# Designing an antibody against a phage BMC domain-containing protein

Our target is a BMC domain-containing protein from an unclassified Caudoviricetes phage, possibly just one domain of it. The binding site spans a patch of strands, neighbouring loops and a short helical stretch.

Target sequence: MMGRMQVKDVESTKRVLSMADDQSKLILTEALGSGVAVIEVAGSSYSAYASIVLDKESAVILGERLIEFGSQP

We start from an antibody Fv, with its heavy chain (HC) and light chain (LC) each numbered sequentially.

Starting design: VH: EVQLVESGGGVVQPGRSLRLSCAASEFDFMYYPMHWVRQAPGKGLEWVALITLMGGIIYYADSVKGRFTISRDNSKNTLYLQMNSLRAEDTAVYYCARDDYSSDSGSHGLGVWGQGTTVTVSS VL: EIVMTQSPAFMSATPGDKVNISCKASQDVSSFLNWYQQKPGEAAIFIIQEASKLQPGISPRFSGSGYGTDFTLTINNIESEDAAYYFCLQTHDTPFTFGGGTKVEIK

Modelled complex:
Amino acid sequence: MMGRMQVKDVESTKRVLSMADDQSKLILTEALGSGVAVIEVAGSSYSAYASIVLDKESAVILGERLIEFGSQP
Amino acid sequence: EVQLVESGGGVVQPGRSLRLSCAASEFDFMYYPMHWVRQAPGKGLEWVALITLMGGIIYYADSVKGRFTISRDNSKNTLYLQMNSLRAEDTAVYYCARDDYSSDSGSHGLGVWGQGTTVTVSS
Amino acid sequence: EIVMTQSPAFMSATPGDKVNISCKASQDVSSFLNWYQQKPGEAAIFIIQEASKLQPGISPRFSGSGYGTDFTLTINNIESEDAAYYFCLQTHDTPFTFGGGTKVEIK
């Protein structure tokens, strides 16, 4: 089963993008005005939790590569 | 010196609400998952809740689920616990704790604790 | 939830003794097992992370071992300052769960 993306602005100070498949959850959170975003991944167990903090430059690089992939026929 | 300072404890009647705060200082608060742990008088330790860096992932102990809400304000370096529908069994010293999460191993450790704030729920 | 069983519940030791405290998990927790020391009226102090990793500033008289479901905290050459409650904590999965504690007294 493919992950299904949901986009929420859950508070005026942050924006949340979430996606899940059968086995894991991915959450991208940005604090508006903070200069960073956080990607969090959780599996079926908290011991599979991981996070990475992205600055704006890294976020642009990642976003461009995802768009390139998604635009392929 | 790394510090966590809890506040907001008190004596309340069953069914009432309290909000606990935990002020963090001398470390970069946003980079750490945070926890609440409680200890009833004369009893052992009980984990209550955790919240990750931006609040994207939150977990509760079954005993408090639906009644307690953990939250954090990273701009104020403050962790919160909203406690609603309080019961006598919620009587405890409440500690906040910093999670010294290691990305290399995936290990969690409650490495820094506050001094605790006391909540007493009695009629 | 994962139940953590500590034994013994209480022990008395003489200065210089080697003591072992057992913590057993109801399910496999891999190496995600921590140890804490708590003196009356105080917050807990983190002593061992990930079964065996001694925390900075903690006496090397303390050591930890185990994997999966059976874990041991060892205190070598015990001193009067080691009198305290000791708790294990599994962090493999939520809810995180503590053992019931072991009270250590020094004669």
């Amino acid at each position: 089963m493919m992950g299904r993306m949901q986009v929420k602005d859950v508070e005026s100070t942050k924006r949340v993008l979430s996606m899940a498949d059968d086995q894991s959850k991915l959450i991208l959170t940005e604090a508006l005005g903070s200069g960073v975003a956080v990607i969090e991944v959780a599996g079926s167990s908290y011991s599979a939790y991981a996070s990475i903090v992205l600055d704006k430059e890294s976020a642009v690089i990642l976003g461009e590569r995802l768009i390139e992939f998604g635009s392929q026929p | 010196e790394v510090q966590l300072v809890e506040s907001g404890g008190g004596v309340v009647q069953p069914g009432r609400s309290l909000r606990l705060s935990c002020a963090a200082s001398e470390f970069d608060f946003m980079y750490y998952p945070m926890h609440w742990v409680r200890q009833a008088p004369g009893k052992g330790l009980e984990w209550v809740a955790l919240i990750t860096l931006m609040g994207g992932i939150i977990y509760y102990a079954d005993s408090v689920k639906g009644r307690f809400t953990i939250s954090r304000d990273n701009s104020k370096n403050t962790l919160y616990l909203q406690m609603n529908s309080l019961r006598a069994e919620d009587t405890a010293v409440y500690y906040c704790a910093r999670d010294d999460y290691s990305s290399d191993s995936g290990s969690h450790g409650l490495g820094v604790w506050g001094q605790g704030t006391t909540v007493t729920v009695s009629s | 939830e994962i139940v953590m069983t500590q034994s013994p519940a209480f022990m008395s030791a003489t200065p210089g003794d080697k003591v072992n405290i057992s913590c057993k998990a109801s399910q496999d927790v891999s190496s995600f097992l921590n140890w804490y020391q708590q003196k009356p009226g105080e917050a807990a102090i983190f002593i061992i992370q990930e079964a065996s990793k001694l925390q900075p500033g903690i006496s090397p008289r303390f050591s930890g071992s185990g994997y999966g479901t059976d874990f041991t905290l060892t205190i070598n050459n015990i001193e009067s300052e080691d009198a305290a409650y000791y708790f294990c904590l599994q962090t493999h999965d939520t809810p995180f769960t503590f053992g019931g504690g072991t009270k250590v007294e020094i004669k």

Initially, CDR-H2 lies across the strands and reaches target Y49, while residues from both chains surround target Y46. Every structure and binding outcome here comes from computation, not experiment. Each trial mutates the best design so far, which we call the baseline.

## 1. LC H92→Y

With LC H92→Y in CDR-L3, computed binding stays about the same. The histidine residue hydrogen-bonds to target S45 and S47 through its backbone. Tyrosine keeps the S47 link and rests against that residue, but loses S45. Backbone bonding may explain the tolerance. We keep histidine.

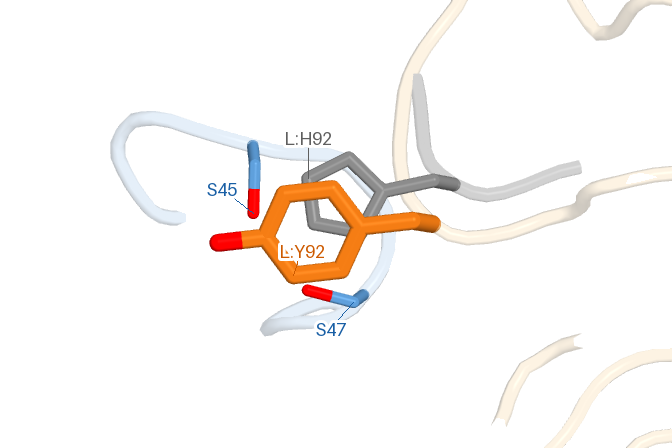
LC H92→Y near target S45 and S47, with the old side chain gray, the new one orange and target residues blue. Here and below, any dashes link polar atoms that lie close in one sampled model; the text goes by what most predictions agree on, which may be fewer bonds.

## 2. HC M30→L and G56→E

We pair HC M30→L in CDR-H1 with HC G56→E in CDR-H2, and computed binding goes up. Methionine lay against target V36, whereas leucine only brushes V36 and V38. Glycine offered little contact, but glutamate forms a salt bridge with target K14 and leans on V16 and I27. HC D99 also gains a hydrogen bond to target Y46.

The charge pairing is a plausible cause, though neither mutation is tested alone. Both enter the baseline.

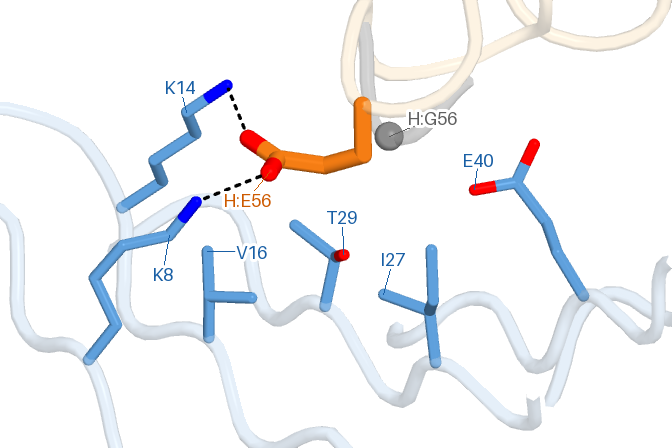
HC G56→E with target K14, V16, I27 and nearby residues.

## 3. HC I57→R

Computed binding goes down sharply with HC I57→R in CDR-H2. Isoleucine nestles against target I27 and Y49, a hydrophobic setting that probably suits a long, charged side chain poorly. The mutant has no reliably placed complex to inspect, and we discard it.

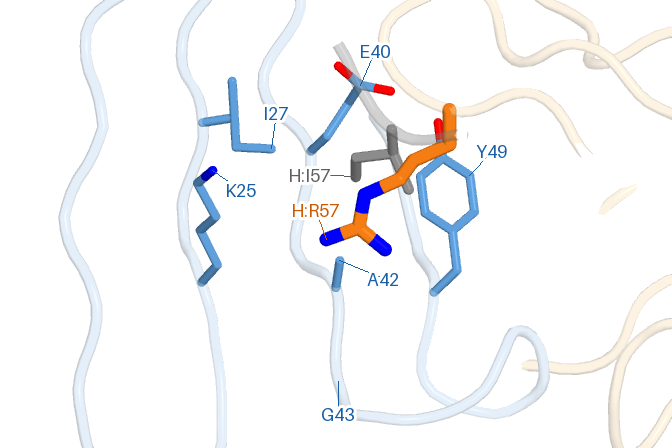
HC I57→R near target I27, E40 and Y49.

## 4. HC T52→Y and I57→G

Combining HC T52→Y and HC I57→G, both in CDR-H2, sends computed binding far down. The pair removes threonine's hydrogen bond to target E40 and the isoleucine side chain that meets I27 and Y49. The predicted arrangement is too uncertain to interpret, and this trial cannot divide the blame. The baseline stands.

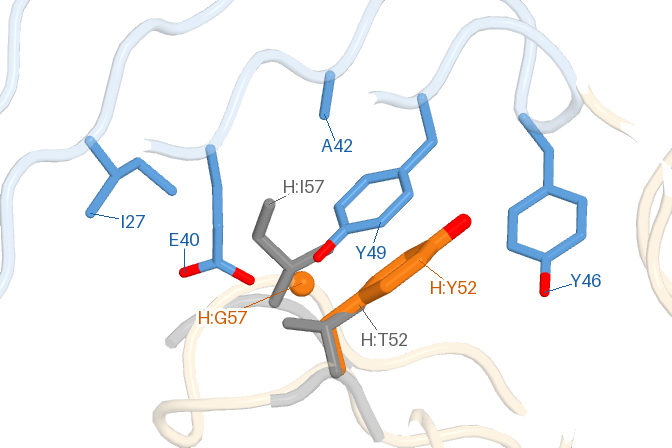
HC T52→Y and I57→G near target I27, E40 and Y49.

## 5. HC H108→I

For HC H108→I in CDR-H3, computed binding goes down. Histidine touches target Y46 and Y49, but isoleucine reaches only Y46. The bond from HC D99 to target Y46 also disappears, as does LC F32's contact with target S47. A flat, polar ring seems to fit these tyrosines better, so histidine stays.

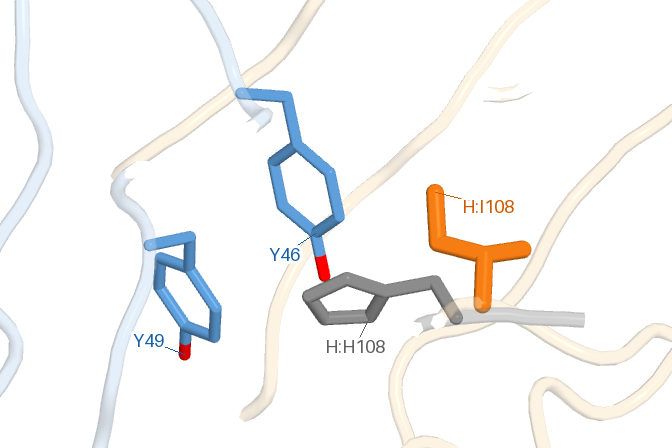
HC H108→I beside target Y46 and Y49.

## 6. HC Y101→D

HC Y101→D in CDR-H3 leaves computed binding essentially level. In this baseline the tyrosine only grazes target Y49 and A50, and aspartate makes no lasting contact. There is apparently little to lose here, and we retain tyrosine.

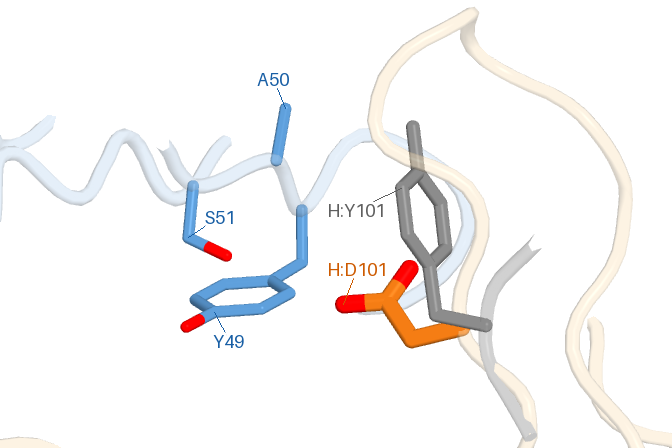
HC Y101→D near target Y49, A50 and S51.

## 7. HC Y31→D

When we make HC Y31→D in CDR-H1, computed binding goes down. Tyrosine rests on target V53, which aspartate hardly reaches, and HC D99 loses its bond to target Y46. A short, charged group is probably poor cover for a valine. Tyrosine remains.

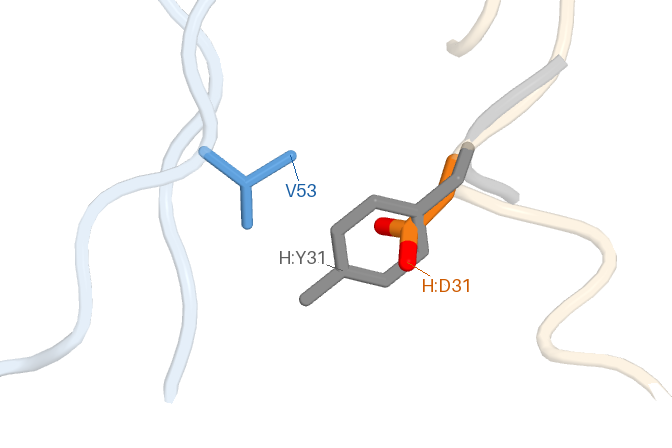
HC Y31→D beside target V53.

## 8. LC F32→T

Computed binding holds roughly steady with LC F32→T in CDR-L1. Phenylalanine lies against target S47, while threonine just skims it. The ring therefore looks dispensable in this baseline, but with nothing gained we keep it.

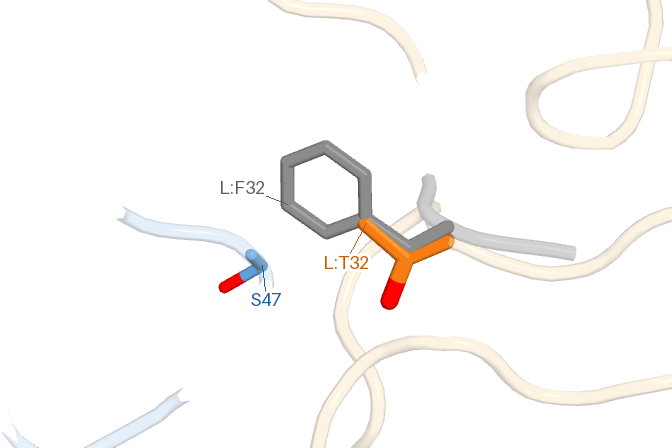
LC F32→T beside target S47.

## 9. HC S102→Y

With HC S102→Y in CDR-H3, computed binding goes up. Neither residue touches the target consistently, so direct contact does not explain the gain. HC H108 does acquire a hydrogen bond to the backbone of target Y49, which suggests that tyrosine may influence how the loop sits. This becomes the baseline.

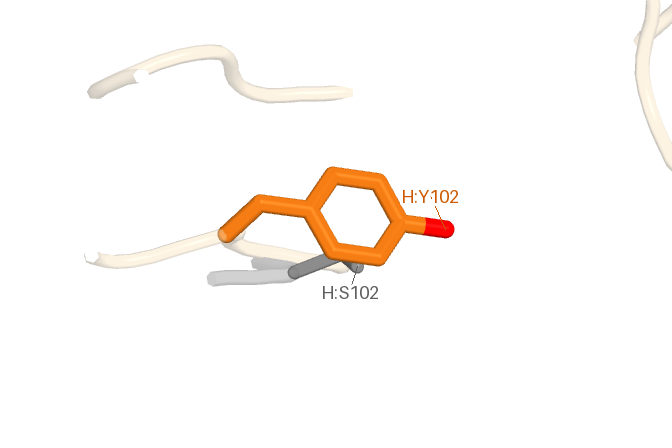
HC S102→Y, with no target residue close enough to be drawn.

## 10. HC I57→A

HC I57→A takes computed binding down steeply. Alanine holds neither of isoleucine's contacts with target I27 and Y49, and a new contact between HC L53 and target Y49 does not compensate. A methyl group is probably too small to fill this space, so we keep isoleucine.

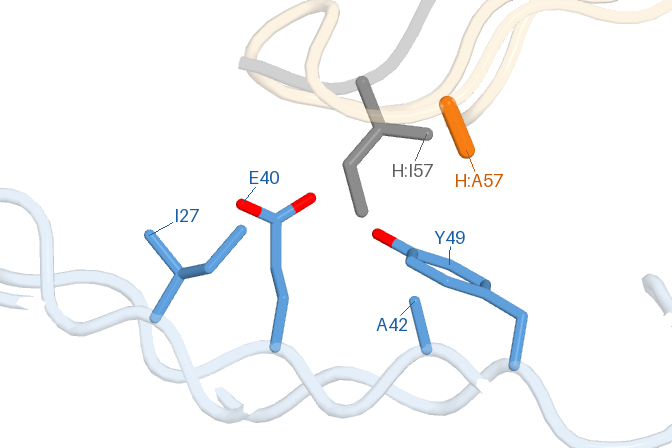
HC I57→A near target I27 and Y49.

## 11. HC I57→Y

With HC I57→Y, computed binding goes down a long way. Tyrosine retains contact with target I27 and Y49, adds E40 and A42, and hydrogen-bonds to the backbone of K25. But its neighbours suffer: HC L53 leaves target S51, HC E56 leaves target V16, and HC H108 trades its bond to target Y49 for one to Y46.

Taken together, the substitutions here suggest that isoleucine's particular size and shape matter. It stays.

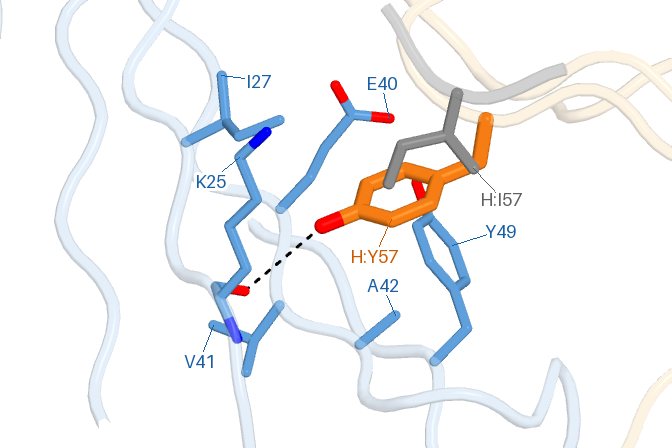
HC I57→Y among target K25, I27, E40, A42 and Y49.

## 12. LC F32→S

Computed binding goes down with LC F32→S. Serine loses phenylalanine's hold on target S47. HC L53 also slips from target S51, and HC H108 loses its bond to the target Y49 backbone. Threonine's extra methyl may have preserved just enough contact, although that trial used an earlier baseline. We retain phenylalanine.

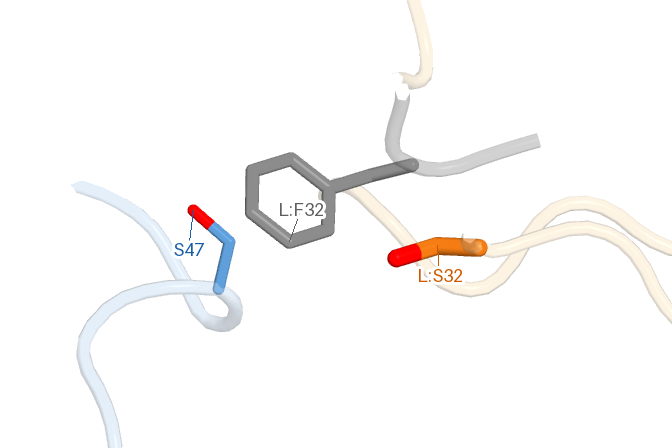
LC F32→S near target S47.

## 13. HC L50→Y

Making HC L50→Y in CDR-H2 drives computed binding down heavily. Leucine is one of the residues enclosing target Y46, and a larger ring may crowd that pocket. This is only an inference, since the mutant yields no dependable binding geometry. The baseline is unchanged.

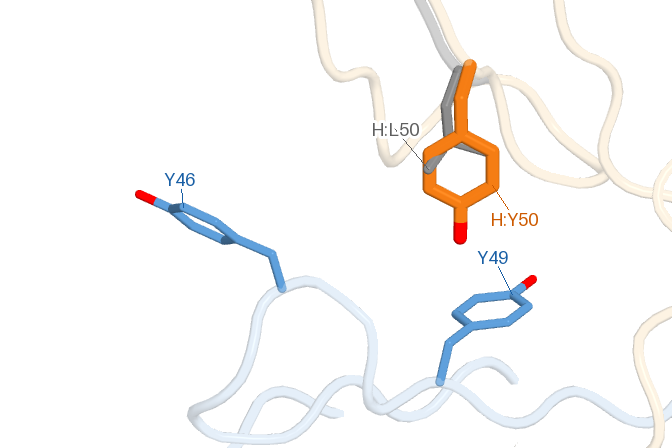
HC L50→Y near target Y46 and Y49.

## 14. HC T52→Y

For HC T52→Y on its own, computed binding goes far down. Tyrosine still meets target Y49 but loses threonine's hydrogen bond to E40. Surrounding contacts rearrange, with HC L50 leaving target Y46 and HC L53 shifting from target V38 and S51 to Y49. The position appears to need a small hydrogen-bonding side chain, and we keep threonine.

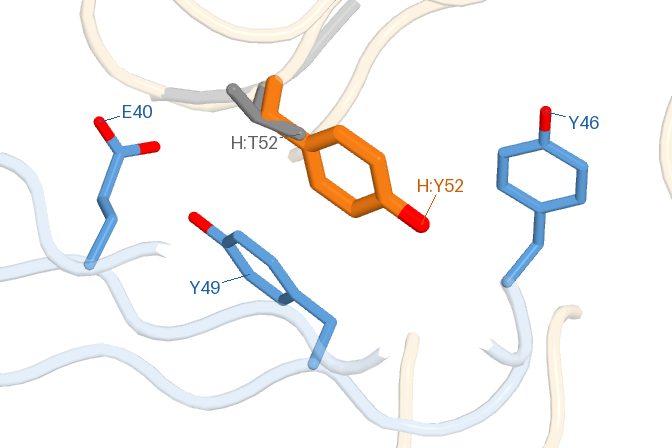
HC T52→Y among target E40, Y46 and Y49.

## 15. HC D99→E

We try HC D99→E in CDR-H3, and computed binding goes up. Aspartate hydrogen-bonds to target Y46; glutamate keeps that bond and also presses against the tyrosine. The extra methylene probably improves the fit without changing the charge. Glutamate joins the baseline.

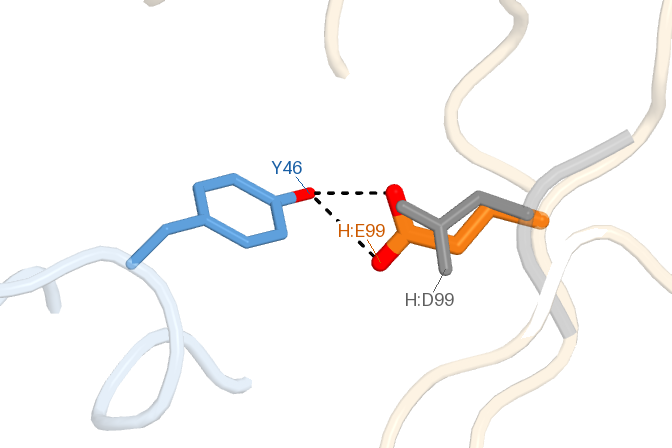
HC D99→E beside target Y46.

## 16. HC Y101→R

Computed binding hardly moves with HC Y101→R. Where tyrosine only brushes the target, arginine lies against Y49 and hydrogen-bonds to its backbone. However, HC H108 loses those same interactions, so the exchange may simply cancel out. Tyrosine stays.

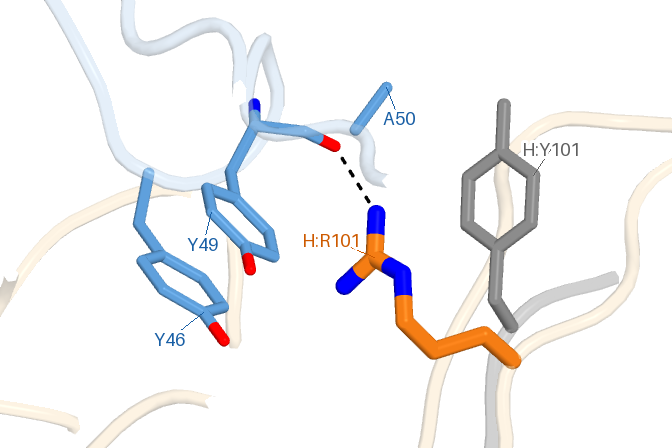
HC Y101→R near target Y46, Y49 and A50.

## 17. HC S103→Y

HC S103→Y in CDR-H3 leaves computed binding about where it was. Neither side chain makes a persistent target contact, so the added ring seems to find no partner. We keep serine.

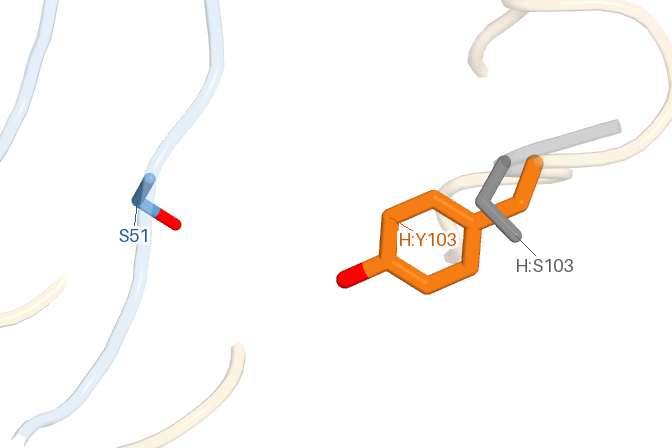
HC S103→Y near target S51.

## What this target wants

The best design comes from trial 15 and carries HC M30→L, G56→E, D99→E and S102→Y. Its computed binding is far above the starting design's, with moderate confidence in the predicted interface.

Final design: VH: EVQLVESGGGVVQPGRSLRLSCAASEFDFLYYPMHWVRQAPGKGLEWVALITLMGEIIYYADSVKGRFTISRDNSKNTLYLQMNSLRAEDTAVYYCAREDYYSDSGSHGLGVWGQGTTVTVSS VL: EIVMTQSPAFMSATPGDKVNISCKASQDVSSFLNWYQQKPGEAAIFIIQEASKLQPGISPRFSGSGYGTDFTLTINNIESEDAAYYFCLQTHDTPFTFGGGTKVEIK

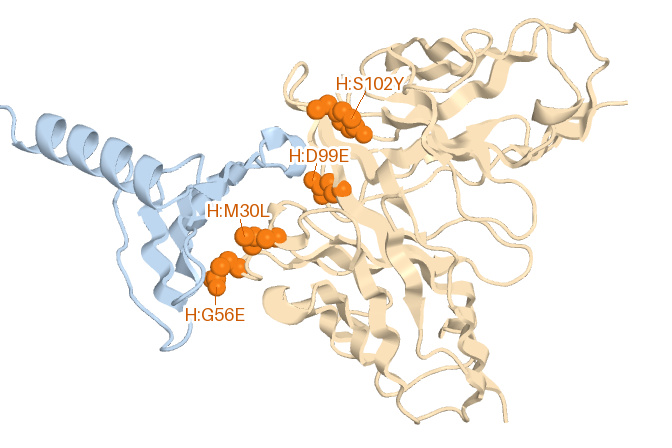
The final complex, with the target pale blue, the binder pale orange and side chains that differ from the start as orange spheres.

The predictions favor a close fit around target Y46 and Y49. That means leucine at HC 50, glutamate at HC 99 for hydrogen bonding and packing, and histidine at HC 108 to reach both tyrosines. HC Y59 and LC T94 and F96 complete the surroundings of target Y46, though they go untested.

Across the strands, the predictions favor a small, polar threonine at HC 52 for target E40, a branched, hydrophobic isoleucine at HC 57 for target I27 and Y49, and tyrosine at HC 31 over target V53. Glutamate at HC 56 complements target K14, with its credit shared with HC L30. Tyrosine at HC 102 seems to help indirectly.

HC 101, HC 103 and LC 92 tolerate the substitutions tried. The modelled results argue against bulky rings at HC 50, 52 or 57, shrinking or charging HC 57, aspartate at HC 31, isoleucine at HC 108 and serine at LC 32.